Tuning a nanobody against a mixed polar and hydrophobic site

A protein surface that mixes charged, polar and greasy side chains poses an awkward chemical problem. A binder has to cover the hydrocarbon while giving each polar group it buries a replacement for the water it loses. The surface here belonged to 2-amino-4-hydroxy-6-hydroxymethyldihydropteridine diphosphokinase, a folate pathway enzyme from Gammaproteobacteria, and the binder was a 119-residue nanobody. All structures and effects on binding came from computation, not experiment.

Target sequence: MSPVSFKHLVHVGVGSNVEREHNIRCGVNALRERFKNVVMSTVYESAAVGFNGDPFYNLVVRFETELGIEALGVTLRQIEDVHHRDRTLSSFGPRTLDIDLLLYDDVVLQQGRLQLPRDEIEKNAFVLRPLAELSGDLVHPLRDKSLSIMWLQFDQTQQPLTTVEFEW

Starting nanobody: EVQLVESGGGVVQPGGSLRLSCAASGSSVSINLMAWYRQAPGKQRELVALIFTNGGTWSADSVKGRFTISRVNAKDTVYLQMNSLRPEDTALYYCYMMRNVLGNAKDYWGQGTLVTVSS

Co-folded model of the target and the binder:
Amino acid sequence: MSPVSFKHLVHVGVGSNVEREHNIRCGVNALRERFKNVVMSTVYESAAVGFNGDPFYNLVVRFETELGIEALGVTLRQIEDVHHRDRTLSSFGPRTLDIDLLLYDDVVLQQGRLQLPRDEIEKNAFVLRPLAELSGDLVHPLRDKSLSIMWLQFDQTQQPLTTVEFEW
Amino acid sequence: EVQLVESGGGVVQPGGSLRLSCAASGSSVSINLMAWYRQAPGKQRELVALIFTNGGTWSADSVKGRFTISRVNAKDTVYLQMNSLRPEDTALYYCYMMRNVLGNAKDYWGQGTLVTVSS
Repeated sequence: MSPVSFKHLVHVGVGSNVEREHNIRCGVNALRERFKNVVMSTVYESAAVGFNGDPFYNLVVRFETELGIEALGVTLRQIEDVHHRDRTLSSFGPRTLDIDLLLYDDVVLQQGRLQLPRDEIEKNAFVLRPLAELSGDLVHPLRDKSLSIMWLQFDQTQQPLTTVEFEW
Repeated sequence: EVQLVESGGGVVQPGGSLRLSCAASGSSVSINLMAWYRQAPGKQRELVALIFTNGGTWSADSVKGRFTISRVNAKDTVYLQMNSLRPEDTALYYCYMMRNVLGNAKDYWGQGTLVTVSS
């Protein structure tokens, strides 16, 4: 009898406001090369949150991994760093690709800057909408509500999103 | 393109019942999240009930036990059975679909059907 492998269901937020289409495509392709069963949400355009800046493209990506949370975090940071450094090899620039861990199974964890479930799920339409699209039946482990219910009850008028026709 | 057409609204006395219908065209109710919202005069639109693609249902606490969402896939129709109606249920009721095409999700709304509960 073969041992049952441990697979974890992971959701990450992916965003960019610098060469958005290119960086989103490169970042998601890196995820697809590294992980299994990778599924992308609709891409949304939204205003920058917490600073003045160019609008973002944002999406959520769902995938499976056998990696633990620490090793997964290292892998995600490596993908971010490669794209940032590749884009700025000859110049200084801001970060061009953000990949944020949102959910790792139903794990609840607060350890330094690592927070699961990520609080932006409850606060930001550009996280919650695409997350509910992919995994609307999942129950948020701290709110005891499905992600679809959370989205459908979210005050969408304060954080408008525009759907982006995006080809992979 | 997806269209949602509501019907079944009207005037009813407190304690009465109504069944709202939402006929969908352009996509199937079986593969999309379907919901009913309502908007009372001067109030924000609120989620009333939803049915997931797997057939599971949810309803808001304010209507739990009185309202039931259902669907008939062969007719591409979603229903809201409203029992024990109260004056505070008076509202314009909207059908909603979140079309579940991964990478191309879209929201669709019906025009609404008016329910008035008065003695």

Numbering runs sequentially along each chain, with no antibody scheme. In the starting model, the nanobody's L47, L50, W58 and Y96 covered the target's helical residues I149 and L152. CDR3 made backbone hydrogen bonds to the target's T42 and E133, and its D107 formed a salt bridge with the target's R129. Each mutant was built on the best design so far, which I call the reference, and compared with it.

L33→F, in CDR1, was predicted to be strongly unfavorable for binding. The leucine had only grazed the target's S148 and L152, whereas the phenylalanine rested against S148 alone. A rigid ring may have been too bulky here, although the contacts did little to explain so large a drop. L33 stayed.

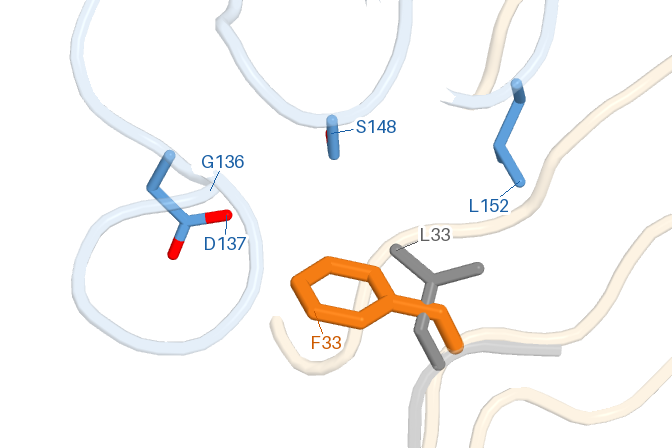
L33→F near the target's S148 and L152, with the old side chain in gray, the new one in orange and target residues in blue. Throughout, dashed lines are the polar contacts of just the one model drawn; the discussion ignores those that don't recur across predictions.

When Y96→F was introduced into CDR3, predicted binding improved. Both rings lay against the target's L152, so the hydrophobic contact survived removal of the hydroxyl. Elsewhere, the nanobody's N100 gained a hydrogen bond to the target's R129 and contact with E133, while its D107 gained a hydrogen bond to the target's W151. Dropping a polar group beside a leucine plausibly helped CDR3 settle. This mutant became the reference.

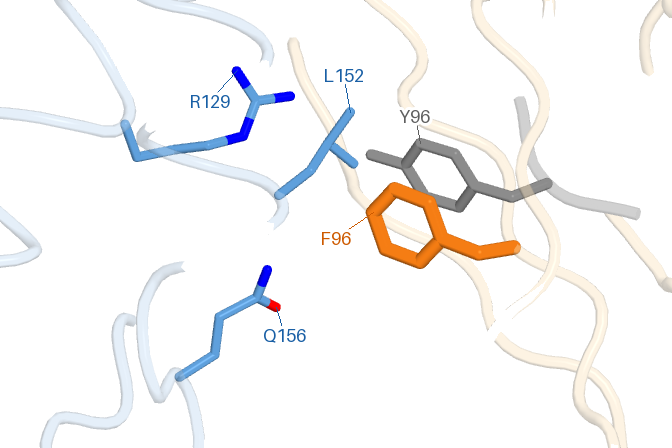
Y96→F with the target's R129, L152 and Q156.

Introducing N100→Q in CDR3 gave a decline in computed binding. The asparagine had hydrogen-bonded to the target's R129 and sat against E133, but the glutamine merely brushed E133. The bond from the nanobody's D107 to the target's W151 also disappeared. In this setting, an extra methylene apparently carried the amide away from its partner, and N100 was kept.

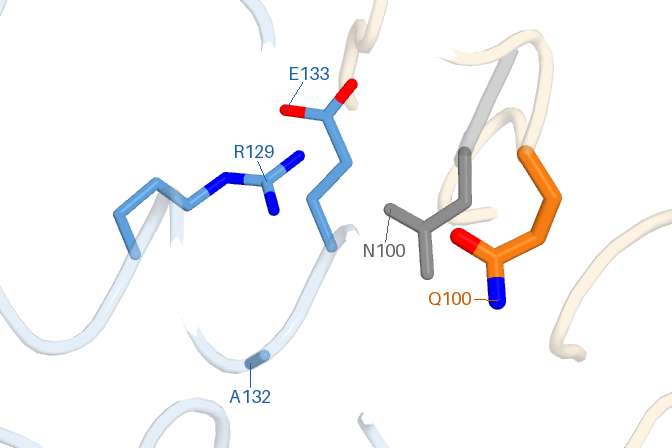
N100→Q with the target's R129, A132 and E133.

With D107→R, also in CDR3, the binder was predicted to underperform the reference by a wide margin. The aspartate had paired with the target's R129 and hydrogen-bonded to W151. The mutant could not be placed reliably on the target, so its contacts are unknown. Swapping a salt bridge for two neighboring positive charges was a likely cause. The reference was unchanged.

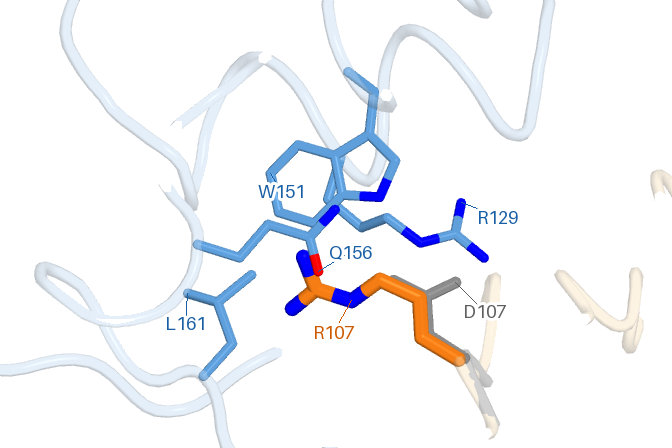
D107→R laid onto the earlier design's pose, with the target's R129, W151, Q156 and L161.

For L102→P in CDR3, the predicted call was enhanced binding. The leucine had touched the target's E133 and L134, while the proline nestled against V39 and L134, both hydrophobic. Next door, the nanobody's G103 gained a main-chain hydrogen bond with the backbone of the target's M40. Proline restricts backbone rotation and may have held the loop in a shape suited to that pairing. The gain came despite loss of the bond between the nanobody's D107 and the target's W151, and P102 joined F96 in the reference.

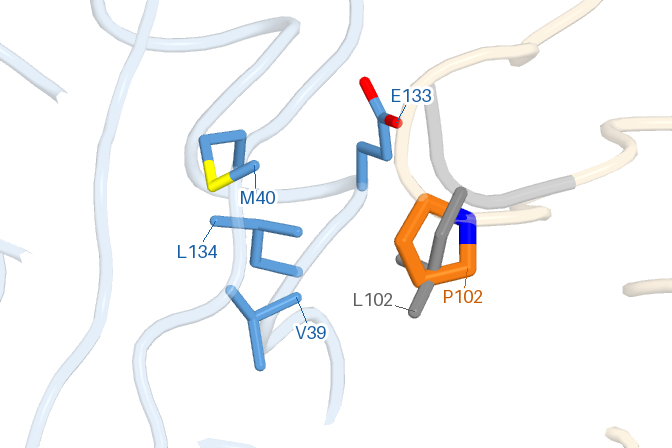
L102→P with the target's V39, M40, E133 and L134.

F52→L, in CDR2, came out favorable in the prediction. The phenylalanine had by now only skimmed the target's D137, S146 and S148, whereas the leucine fitted against S146. The nanobody's T53 and N54 gained hydrogen bonds to the target's D137, and its L50 moved from the target's L152 to I149. The framework residue Y37 lost its hydrogen bond to the backbone of the target's L152. The smaller side chain seemed to let CDR2 sit closer, and L52 was carried forward.

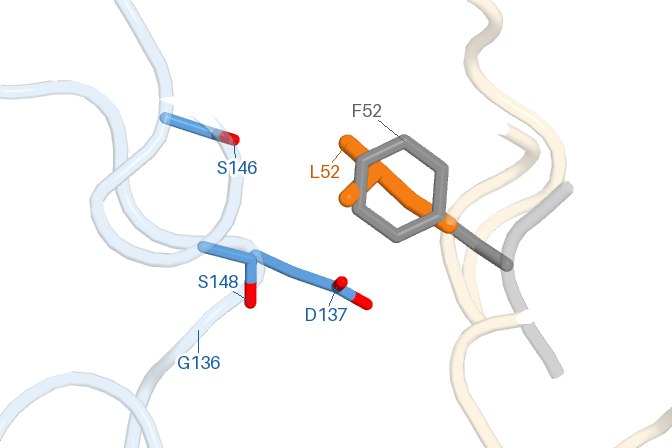
F52→L with the target's G136, D137, S146 and S148.

When V101→Q went into CDR3, modelled binding held about steady. Valine and glutamine each made only glancing contact with the target's E133. A side chain so little engaged could evidently change polarity without much consequence. The reference kept V101.

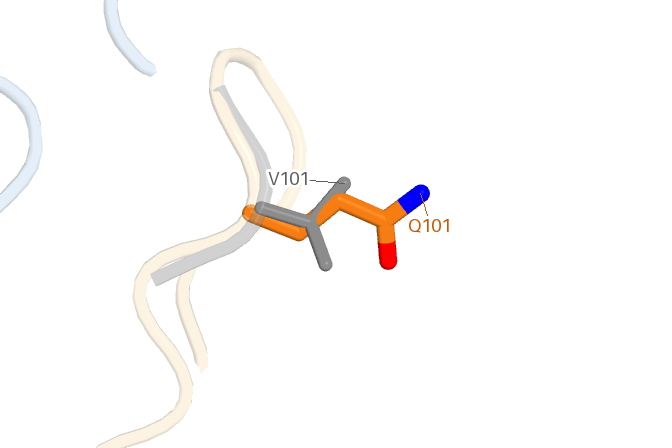
V101→Q, with no target residue close enough to be drawn.

Introducing T53→N in CDR2 produced no real shift in predicted binding. The threonine had bonded to the target's D137 through both its backbone and its hydroxyl, and the asparagine kept only the backbone bond. That suggested the hydroxyl was dispensable, at least with a neutral replacement. T53 remained.

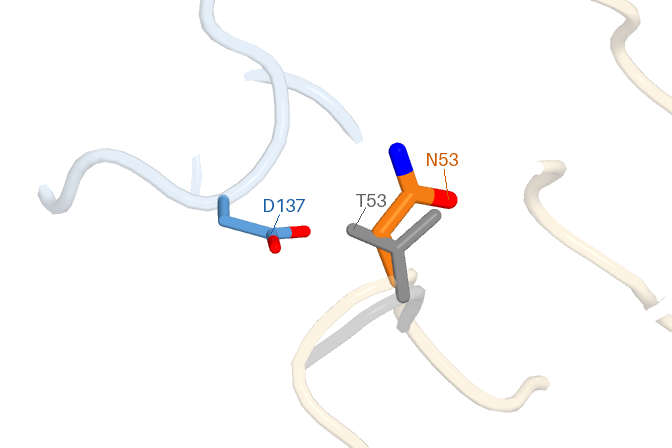
T53→N beside the target's D137.

With T53→D, the binder underperformed the reference in the calculation. In place of the threonine's two hydrogen bonds, a carboxylate now sat close to the target's negatively charged D137. The nanobody's N54 lost its backbone bond to that residue too. Since the similarly sized asparagine had been tolerated, charge repulsion was the natural explanation. The mutation was dropped.

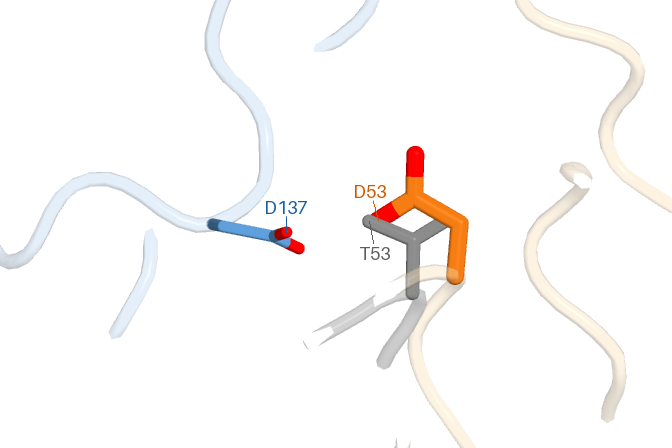
T53→D beside the target's D137.

N100→Q, now tested in the reference carrying F52→L/Y96→F/L102→P, was predicted to enhance binding. The asparagine's hydrogen bond to the target's R129 gave way to glutamine bonds with the backbone of A132 and with S148, while contact with E133 was retained. The nanobody's M98 also settled against the target's E133 and W151. The same mutation had been unfavorable before positions 52 and 102 changed, so those changes probably brought new partners within reach of the longer amide, though neither could be singled out. Q100 entered the reference.

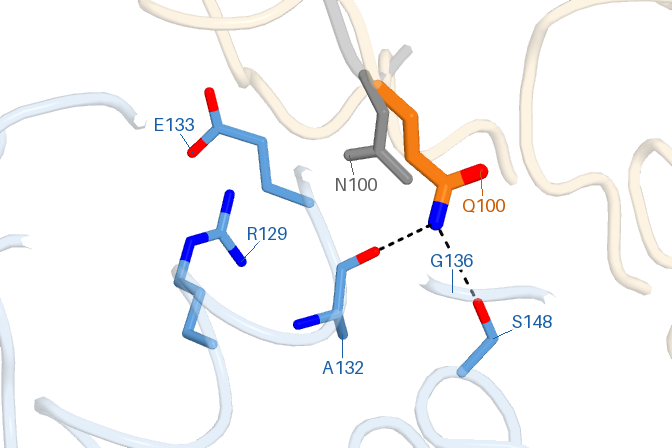
N100→Q with the target's R129, A132, E133, G136 and S148.

L52→Q had essentially no computed effect on binding. Where the leucine had leaned on the target's S146, the glutamine hydrogen-bonded to it and lay against D137. The new bond may simply have repaid the cost of taking an amide out of water. The position did not appear to need a hydrocarbon, but L52 stayed.

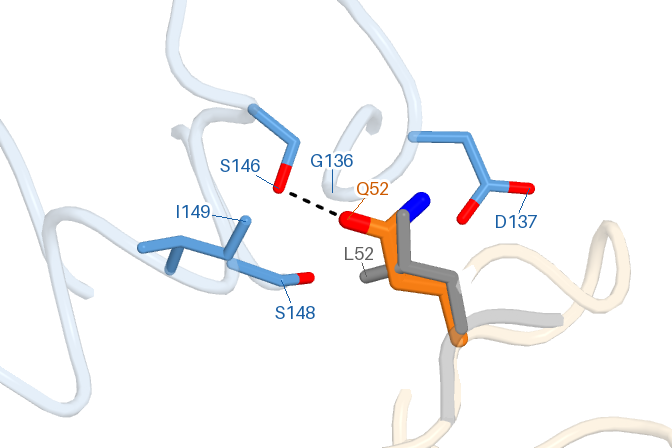
L52→Q with the target's D137, S146, S148 and I149.

When D107→N was introduced, predicted binding declined. The salt bridge to the target's R129 shrank to a faint touch. The nanobody's M98 also lost contact with R129, its L33 with the target's S148, and its T53 lost the backbone bond to the target's D137. Asparagine has nearly the shape of aspartate, so this pointed to the negative charge itself, in keeping with the heavier penalty for arginine. D107 was retained.

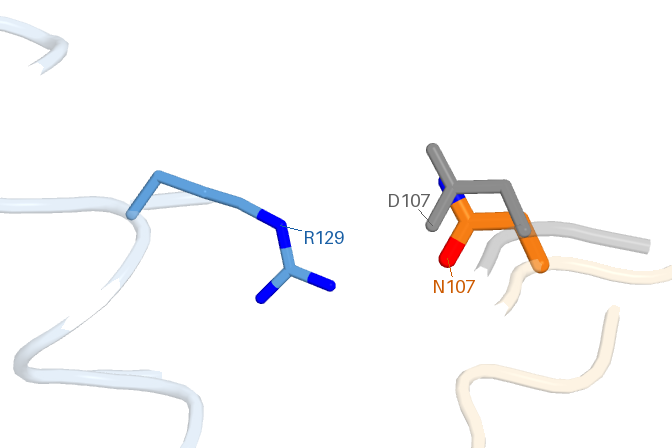
D107→N beside the target's R129.

Introducing L52→Y gave a steep decline in modelled binding. The tyrosine kept the leucine's contact with the target's S146 and added a hydrogen bond to it, and the nanobody's Y37 regained its bond to the backbone of the target's L152. However, the nanobody's L33 came away from the target's S148 and L152, and its L50 from I149. As with the original phenylalanine, the ring seemed to hinder close seating of its neighbors. The reference stood.

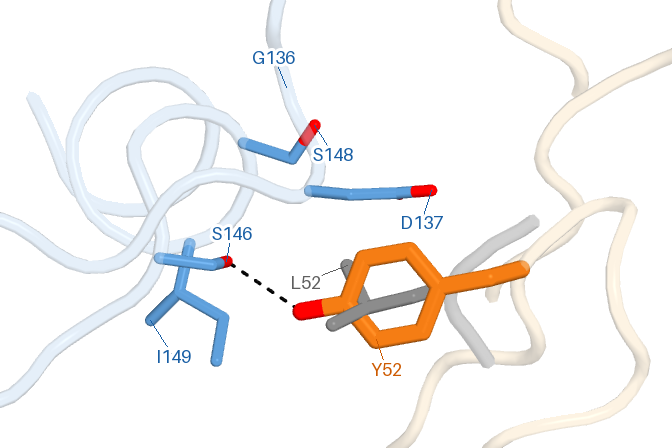
L52→Y with the target's D137, S146, S148 and I149.

With M98→K in CDR3, the binder was predicted to fall far short of the reference. The methionine had lain against the target's R129, E133 and W151, while the lysine hardly reached W151 and L152 and made no salt bridge with E133. The nanobody's L33, L47 and L52 lost their contacts with the target's S148, L152 and S146, respectively. Partly burying a positive charge near the target's R129 was probably costly where a flexible, neutral chain had fitted. M98 was kept.

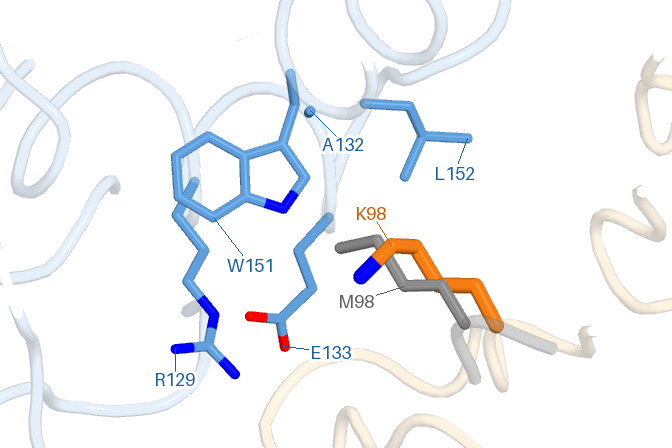
M98→K with the target's R129, E133, W151 and L152.

For L52→R, the predicted call was sharply reduced binding. In place of the leucine's simple contact with the target's S146, the arginine hydrogen-bonded to that serine and formed a salt bridge with D137. The bond from the nanobody's Y37 to the target's L152 also returned. Yet the nanobody's L33 lost the target's S148, its L50 lost I149, and its T53 lost the backbone bond to D137. As with tyrosine, a large side chain appeared to win local bonds at the expense of the surrounding fit. L52 remained.

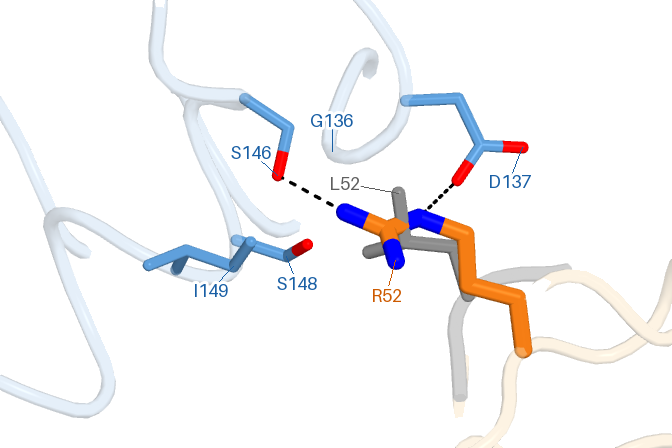
L52→R with the target's D137, S146, S148 and I149.

The best design overall was F52→L/Y96→F/N100→Q/L102→P. It was predicted to bind far better than the starting nanobody, with a confidently modelled interface.

Final nanobody: EVQLVESGGGVVQPGGSLRLSCAASGSSVSINLMAWYRQAPGKQRELVALILTNGGTWSADSVKGRFTISRVNAKDTVYLQMNSLRPEDTALYYCFMMRQVPGNAKDYWGQGTLVTVSS

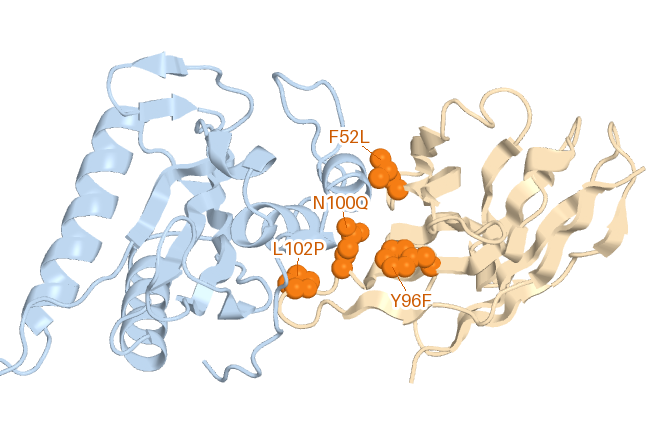
The final complex, with the target in pale blue, the nanobody in pale orange and the side chains that differ from the start as orange spheres.

The predictions favored hydrophobic cover for the target's I149 and L152, supplied by the nanobody's L33, L47, L50, W58 and F96. In CDR3 they favored an acid at 107 facing the target's R129, a neutral methionine at 98, and a proline at 102 against the target's V39 and L134. The backbone of nanobody residues 103 to 105 bonded to the target's M40, T42 and E133. Glutamine at 100 was preferred only once the surrounding design had changed, while 101 tolerated a polar swap. In CDR2 they favored a medium-sized, uncharged residue at 52 and a neutral one at 53, with backbone bonds to the target's D137. They disfavored rings at 33 and 52, arginine at 52, an acid at 53, lysine at 98 and loss of the charge at 107, and they gave no reward for an added hydrogen bond or salt bridge that came with poorer packing around it.